# Changing a nanobody against ribosomal protein bL21

The target is the bacterial large ribosomal subunit protein bL21.

Target sequence: MAYAVFKTGGKQYRVQAGDTIDVEKLSADVDSEVSFDEVLLVNDGSSTKVGAPVVDGATVKAKVVDQFRGKKVIAFKFKRRQGYHKTKGSRRHMTKLEITSIG

Starting nanobody, numbered sequentially along its chain: QVQLVETGGGLVQAGGSLRLSCAASGSTSNIFLMGWFRQAPGKEREFVATIPWSSGSTYYADSVKGRFTISRDNGKNMVYLQMHSLKPEDTAIYYCAALALKSYSQEVESIYWGQGTQVTVSS

In silico complex, binder last:
């Protein structure tokens, strides 16, 4: 039930411990831990703390699960065409995180 | 898209009461948190209260604890702010706010704001 809203890569995410999310590329190695201090809101299951703009002392910790190329929305209509995708260089680099703790 | 419309503001004497309402419409299925903020003339917008869209407890700014109550009507997409023991320092434009997720995502879409309703507390 506990969740937090945190900011990374210019975007905000609502997460619970155990969640997996995809964020803008981070420079961390797979299997390393990362921490996020831009926590905008924490709900602990019984109350909500709202930041002004951040909740002091709150963090979100995560393990890096994967480094990969992001969603291919630009390229989805061409996934069956041979060769077309070989030269497309506009794919976003993403980091997959498993949220390990909130709070 | 979520649209928020506040009503219920007005002029009231100190010690009085008002009830603000916020109607949410549009793509409301992904809202997870609603709240009230206020902005007094010449000041920054400040937090007043929040209520989860589903289960969970409300939270209040210290300046309004014991005087204000946030609530919601599950079937009508309505959020209310019941204000008692109003003080001149409660004078502000009150804004309803909503946090929603993007569809099938844990990404927060944005913070949605209403246009606000004026509350004026005279001494």

Nothing here was measured in an experiment; all structures and binding effects are computational predictions.

## Y59W

Q: Does Y59W tend to improve or spoil predicted binding to the target?

A: It seems to do neither. The binder's Tyr59, in CDR2, rests against target Thr48 and Lys49. Trp59 keeps Thr48 but trades Lys49 for Ser47, while binder Ser57 stops packing against target Ser46. One flat aromatic side chain can apparently stand in for another here. The starting design remains the incumbent, the best so far and the basis for the next mutant.

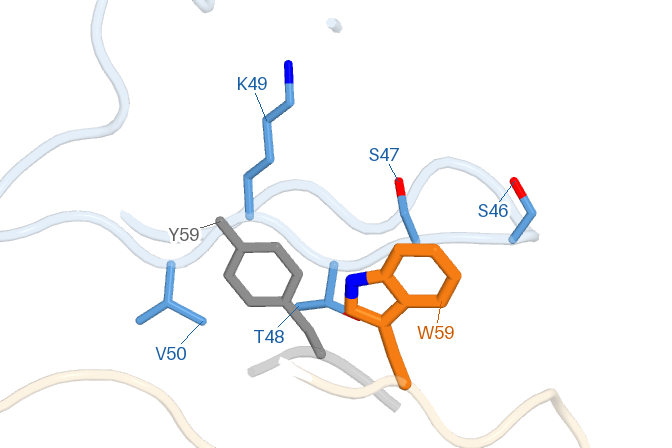
Y59W beside target residues Ser46 to Val50, with the old side chain in gray, the new one in orange and the target's residues in blue. Dashes in these pictures mark polar contacts in a single prediction; some don't hold up in repeat predictions, and the text doesn't count them.

## G56D + E107R

Q: If the G56D + E107R mutant were made, would it lose grip on the target?

A: Yes, its predicted grip would loosen. In CDR3, the binder's Glu107 lies against target Lys11 and Tyr13. Arg107 touches the same residues but brings a positive charge close to the lysine, so repulsion is a plausible cost.

Position 56, in CDR2, has no lasting target contact as either glycine or aspartate. Its neighbor Ser57 does rearrange, giving up a hydrogen bond to the backbone of target Ser46, bonding to Asn43 and Thr48, and touching Ser47. The loss cannot be assigned to either change alone, and neither is kept.

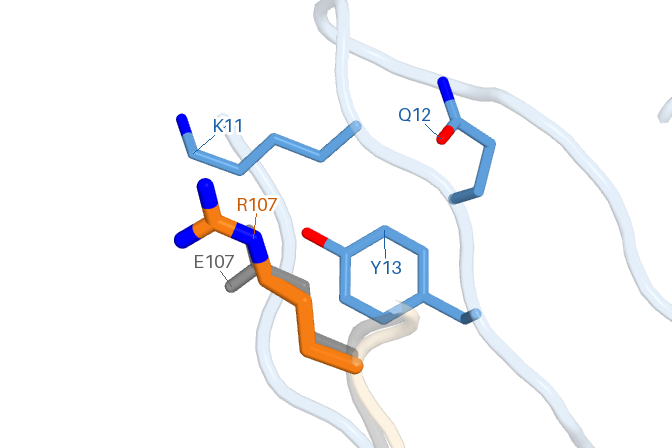
E107R with target Lys11, Gln12 and Tyr13.

## E107N + V108S

Q: After E107N + V108S, is the binder expected to bind more or less avidly?

A: Much less avidly, it seems, and the mutant cannot be placed reliably on the target. In the incumbent, binder Val108 packs against target Gln12 and Tyr13 and forms a backbone-to-backbone hydrogen bond with Gln12. Serine could in principle keep that bond, but it offers little nonpolar surface. Asn107 also removes the negative charge beside target Lys11. Either loss could unsettle this part of CDR3, and the pair is dropped.

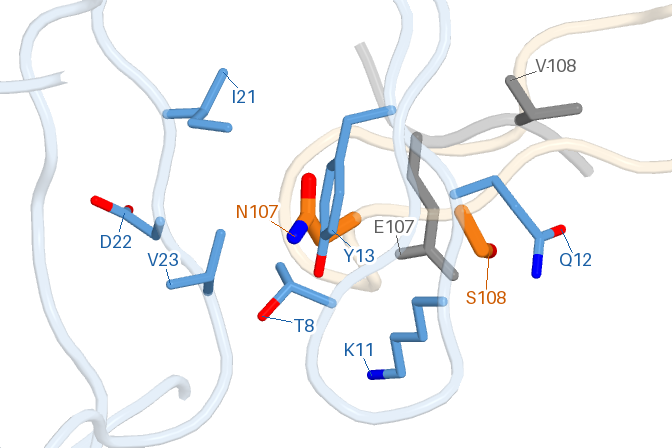
E107N + V108S laid onto the earlier design's pose, with target residues including Lys11, Gln12 and Tyr13.

## F32H

Q: Could F32H boost the binder's affinity for the target?

A: No, it is predicted to reduce binding sharply, leaving no dependable bound arrangement. The binder's Phe32, in CDR1, sits against target Tyr3, Val5 and Arg14, where an aromatic ring, a hydrophobic branch and a long arginine side chain all suit a phenyl group. Histidine is also a flat ring, but smaller and more polar. The result suggests that ring shape alone is not enough, and Phe32 stays.

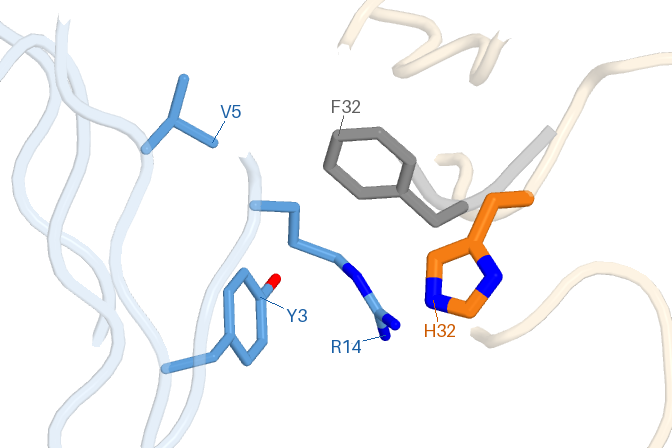
F32H with target Tyr3, Val5 and Arg14.

## E107L

Q: Up, down or flat: predicted binding after E107L?

A: Down. Binder Leu107 packs against target Lys11 and Tyr13 just as the glutamate does, so the contacts alone do not explain the drop. Charge may, since leucine lacks the negative group that could complement Lys11, although the incumbent shows no salt bridge there. That reading also fits the mutants carrying Arg107 and Asn107. Glu107 is retained.

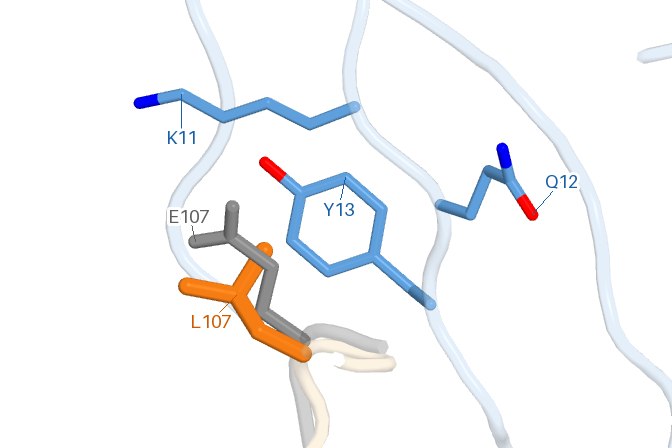
E107L with target Lys11, Gln12 and Tyr13.

## Y59R

Q: Does Y59R weaken the modelled interaction between the binder and the target?

A: Yes, it weakens it greatly. Binder Arg59 still lies along target Thr48 and Lys49 and even adds a hydrogen bond to the Thr48 backbone. Binder Ser57 swaps its packing on target Ser46 for a backbone-to-backbone bond with it.

These contacts give no obvious reason for so large a loss. Perhaps a flexible, positive side chain is a poor substitute for an aromatic ring next to a lysine. Extra hydrogen bonds evidently do not guarantee a better prediction, and Tyr59 stays.

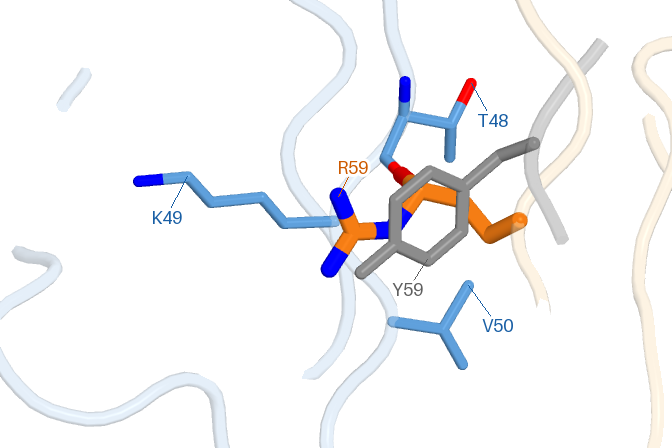
Y59R with target Thr48, Lys49 and Val50.

## L33I

Q: Does L33I tend to help or harm predicted binding?

A: It appears to do neither. The binder's Leu33, in CDR1, makes a hydrophobic contact with target Leu41, and Ile33 preserves it. The two side chains have the same size and differ in where they branch, a difference this spot seems to tolerate. With nothing gained, the incumbent keeps leucine.

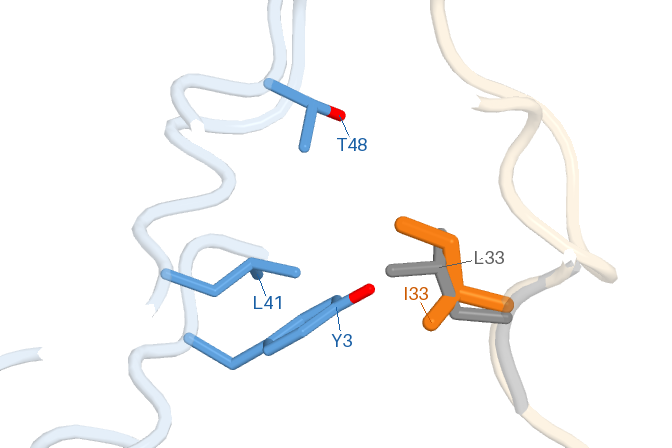
L33I with target Tyr3, Leu41 and Thr48.

## Y59I

Q: Would a Y59I mutant lose its hold on the target?

A: Yes, its hold is expected to loosen. Binder Ile59 keeps target Thr48, leaves Lys49 and touches Ser46 and Ser47 instead. Binder Phe37, in the framework, also comes against target Val50.

Losing Lys49 is unlikely to be the whole explanation, because Trp59 loses it at no apparent cost. Across tyrosine, tryptophan, arginine and isoleucine, the simplest inference is that this position prefers a broad aromatic face. The change is discarded.

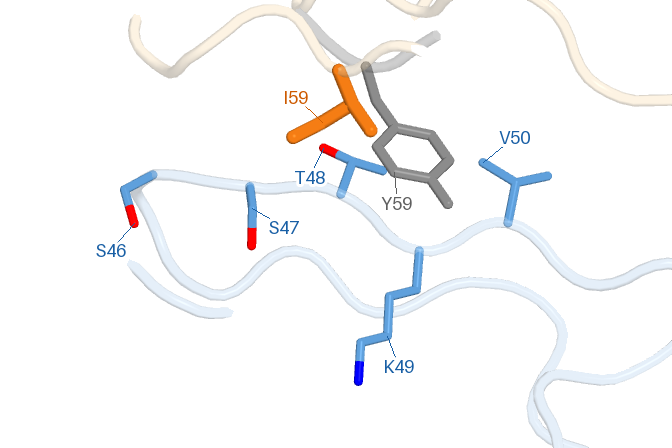
Y59I with target residues Ser46 to Val50.

## F32M

Q: After F32M, is predicted binding stronger or weaker?

A: Far weaker, it seems, with no trustworthy placement on the target. Methionine keeps the hydrophobic character of the binder's Phe32, but replaces a rigid ring with a flexible chain. Taken with the histidine result, this suggests that target Tyr3, Val5 and Arg14 favor a partner that is both nonpolar and aromatic. The incumbent is unchanged.

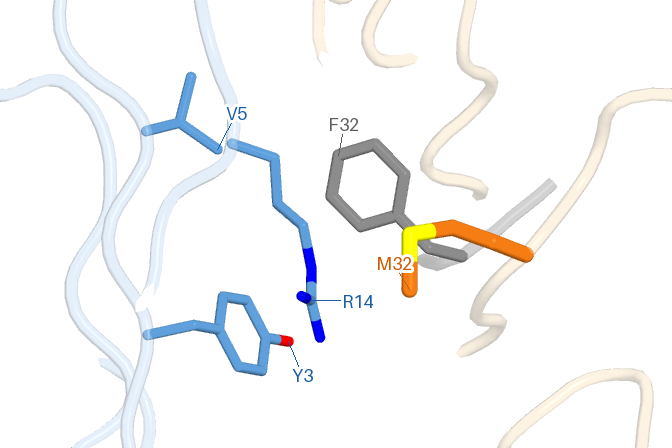
F32M with target Tyr3, Val5 and Arg14.

## G56Q + V108F

Q: Could G56Q + V108F strengthen binding?

A: No, it likely cuts binding severely, and the prediction does not settle on a credible complex. Phe108 puts a large ring where the binder's compact valine meets target Gln12 and Tyr13. It might crowd the site and disturb the backbone pairing with Gln12. Binder Gly56 has no persistent target contact to lose, but glutamine could restrict the shapes available to CDR2. The two effects cannot be separated, and both changes are dropped.

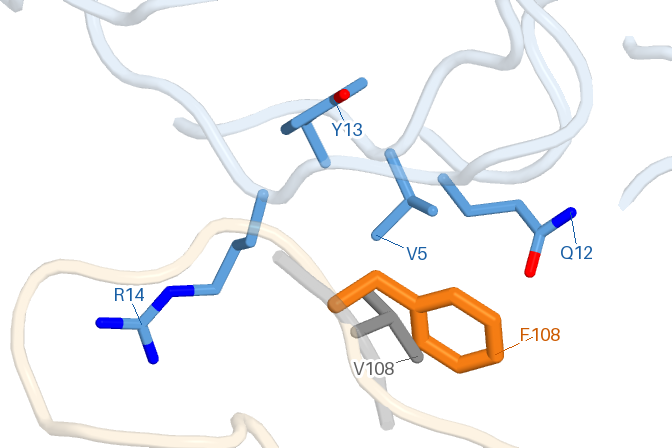
V108F laid onto the earlier design's pose, with target Val5, Gln12, Tyr13 and Arg14.

## L33Y

Q: Up, down or flat: computed binding after L33Y?

A: Down, and by a long way. The mutant has no convincing bound position, so its contacts cannot be read. Tyrosine is longer and more rigid than the binder's Leu33 and ends in a polar hydroxyl. Since isoleucine is tolerated, the space beside target Leu41 probably suits a medium-sized aliphatic group better than a bulky ring. Leu33 remains.

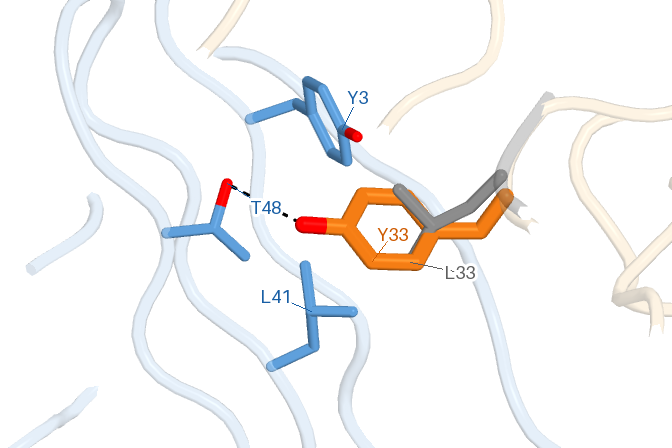
L33Y with target Tyr3, Leu41 and Thr48.

## Q106I + V108F

Q: Does Q106I + V108F weaken the predicted interaction?

A: Yes, severely, and where the mutant would sit becomes uncertain. In the incumbent's CDR3, Gln106 pairs its backbone with that of target Arg14, hydrogen-bonds to Asp19, and packs against Asp19 and Ile21. Isoleucine might suit Ile21, but its side chain cannot hydrogen-bond to the aspartate.

Both mutants containing Phe108 fare badly, which casts suspicion on that ring, though each has a second change that could be responsible. The incumbent stands.

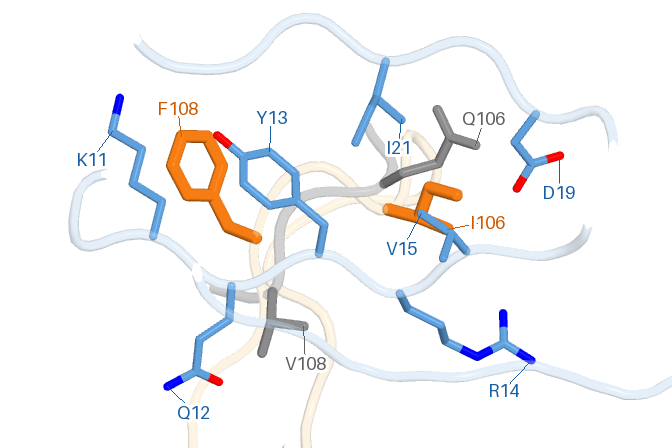
Q106I + V108F with target residues including Gln12, Tyr13, Arg14, Asp19 and Ile21.

## F32V

Q: Is F32V predicted to improve or spoil binding?

A: It tends to spoil it badly, and no reliable complex emerges. Valine is hydrophobic but short, and probably cannot span target Tyr3, Val5 and Arg14 as the binder's phenyl ring does. As with methionine, being nonpolar seems insufficient, so Phe32 is kept.

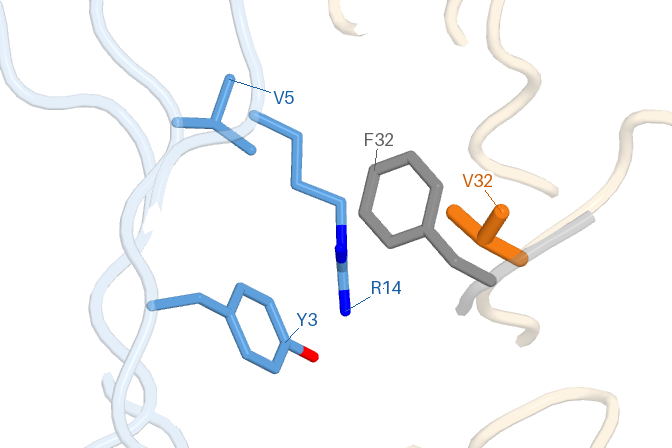
F32V with target Tyr3, Val5 and Arg14.

## P52L + L99F

Q: If P52L + L99F were made, would the binder lose grip?

A: Yes, its predicted grip would loosen drastically, to the point that its position on the target is unclear. Binder Pro52, in CDR2, makes no regular target contact, and Leu99, in CDR3, only grazes target Leu41. Lost contacts therefore explain little. Removing proline's backbone constraint could reshape CDR2, or the larger Phe99 could crowd its neighbors. Neither change is carried forward.

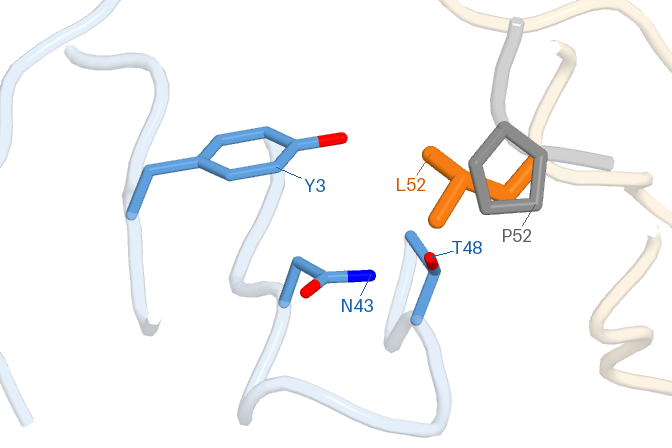
P52L with target Tyr3, Asn43 and Thr48.

## Q106N + V108L

Q: After Q106N + V108L, is the binder expected to bind more or less avidly?

A: More avidly, it seems. Binder Asn106 keeps the backbone pairing with target Arg14, the hydrogen bond to Asp19 and the packing against Ile21. It no longer packs on Asp19, but its shorter amide side chain adds a hydrogen bond to the Arg14 backbone.

Binder Leu108 preserves valine's backbone bond to target Gln12 and its contacts with Gln12 and Tyr13, while reaching farther to Val5 and Arg14. Elsewhere, binder Phe37 meets target Val50. Both changes keep their chemical class while adjusting length, which plausibly improves the fit along this target strand. Neither can take the credit alone, and the double mutant becomes the incumbent.

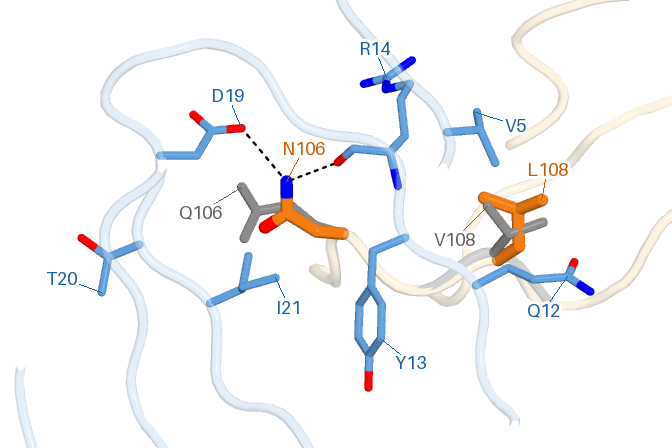
Q106N + V108L with target residues including Val5, Gln12, Tyr13, Arg14, Asp19 and Ile21.

## F32A

Q: Could F32A raise the affinity of the new incumbent?

A: No, it is expected to lower it steeply, with no well-defined binding position left. Alanine cuts the binder's Phe32 back to a methyl group, presumably leaving a gap beside target Tyr3 and Arg14. Even the revised CDR3 does not appear to make up for the missing ring. Phe32 stays.

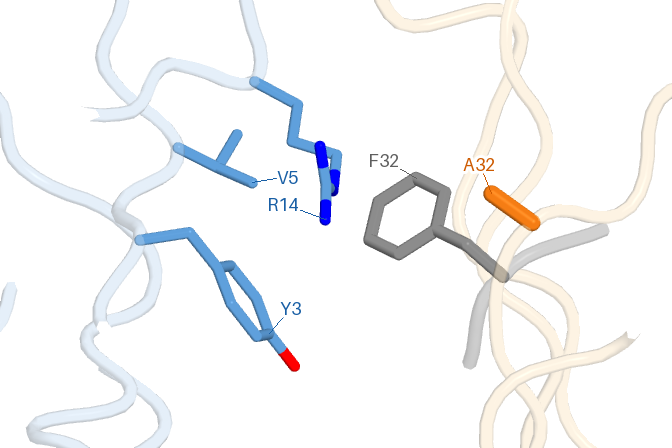
F32A with target Tyr3, Val5 and Arg14.

## L33N

Q: Up, down or flat: modelled binding after L33N?

A: Down. Where binder Leu33 packs against target Leu41, Asn33 only brushes Tyr3, Leu41 and Thr48. Other contacts shift too: binder Thr50 and Tyr59 move against target Val50 as Phe37 leaves it, and the backbone of binder Ser57 bonds to target Thr48.

Asparagine is close to leucine in size but polar, so the loss of hydrophobic packing is a likely cause. With the isoleucine and tyrosine results, this suggests that both size and nonpolar character matter. The change is not kept.

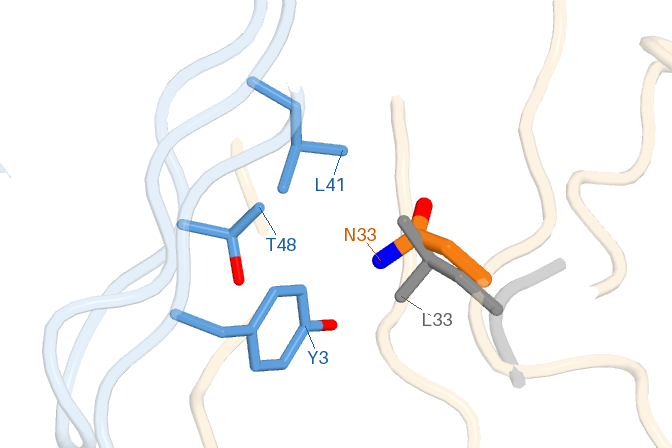
L33N with target Tyr3, Leu41 and Thr48.

## T50N

Q: Does T50N weaken the interaction between the binder and the target?

A: No, the interaction is predicted to tighten. The binder's Thr50, in CDR2, makes only glancing contact with target Thr48 and Val50. Asn50 forms a hydrogen bond to the Thr48 backbone, probably because its amide reaches farther than threonine's hydroxyl.

Nearby, binder Leu33 now packs against target Thr48, and binder Ser57 gains hydrogen bonds with target Ser46, including a backbone-to-backbone one. Binder Phe37 loses touch with target Val50. The gain may come from better seating of this whole region as well as from the new bond. T50N joins Q106N + V108L in the incumbent.

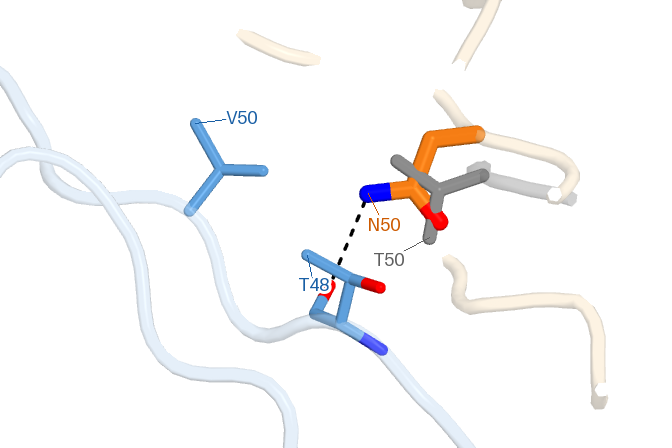
T50N with target Thr48 and Val50.

## F32H + L108M

Q: Does F32H + L108M tend to improve or spoil predicted binding?

A: It tends to spoil it heavily, and the mutant cannot be positioned with any certainty. In the incumbent, binder Phe32 rests on target Tyr3 and Arg14, while Leu108 covers Val5, Gln12, Tyr13 and Arg14. Methionine is hydrophobic like leucine, but unbranched and more flexible. F32H alone causes a large predicted loss in the starting design and may be enough to explain this one, so little can be concluded about Met108. Both changes are dropped.

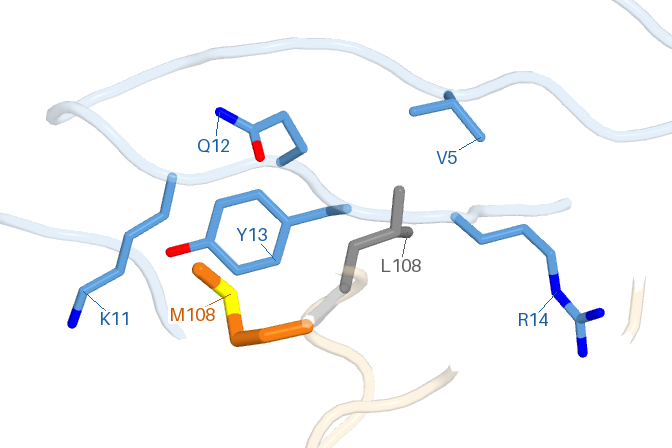
L108M laid onto the earlier design's pose, with target Val5, Lys11, Gln12, Tyr13 and Arg14.

## The final design

The best design overall carries T50N + Q106N + V108L. It is predicted to bind far better than the starting nanobody, and its interface is modelled with confidence.

Final sequence: QVQLVETGGGLVQAGGSLRLSCAASGSTSNIFLMGWFRQAPGKEREFVANIPWSSGSTYYADSVKGRFTISRDNGKNMVYLQMHSLKPEDTAIYYCAALALKSYSNELESIYWGQGTQVTVSS

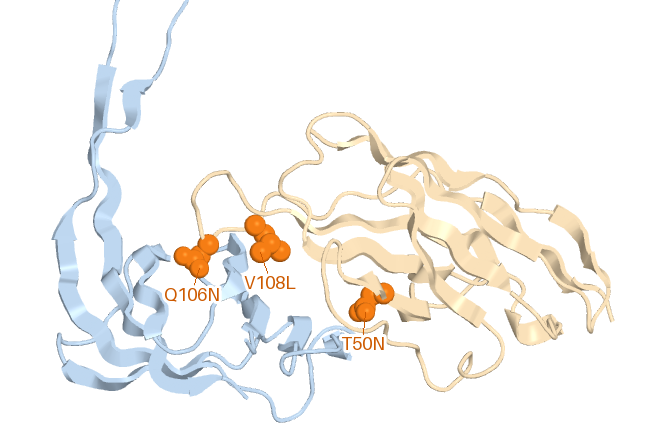
The whole final complex, with the target in pale blue, the binder in pale orange and the side chains that differ from the start as orange spheres.

## What the predictions favor against bL21

Along the target strand from Lys11 to Arg14, the predictions favor a CDR3 that pairs backbone with backbone, through binder positions 106 and 108. The best combination is a short amide at 106, bonding to target Asp19 and the Arg14 backbone, with leucine at 108 reaching target Val5. Glutamate is preferred at binder position 107, beside target Lys11 and Tyr13. Binder Leu101 also packs against target Arg14, though it is never varied.

Against target Tyr3 and Arg14, they strongly favor phenylalanine at binder position 32. Histidine, methionine, valine and alanine each bring a large predicted loss. Binder position 33, near target Leu41 and Thr48, does best with leucine or isoleucine, and worse with a polar amide or a bulky ring.

Around target Ser46 to Val50, they favor asparagine at binder position 50, bonding to the Thr48 backbone, and an aromatic side chain at 59 rather than isoleucine or arginine. Binder Ser57 bonds to target Ser46 and framework Phe47 packs against target Val50, with no alternatives tested for either.

The clearest things to avoid are replacing the binder's Phe32, giving up its negative charge at 107, and putting a positive side chain at 59. Serine or phenylalanine at 108, isoleucine at 106 and the changes at 52, 56 and 99 also appear in poorly predicted mutants, but only in pairs, so their individual effects remain uncertain.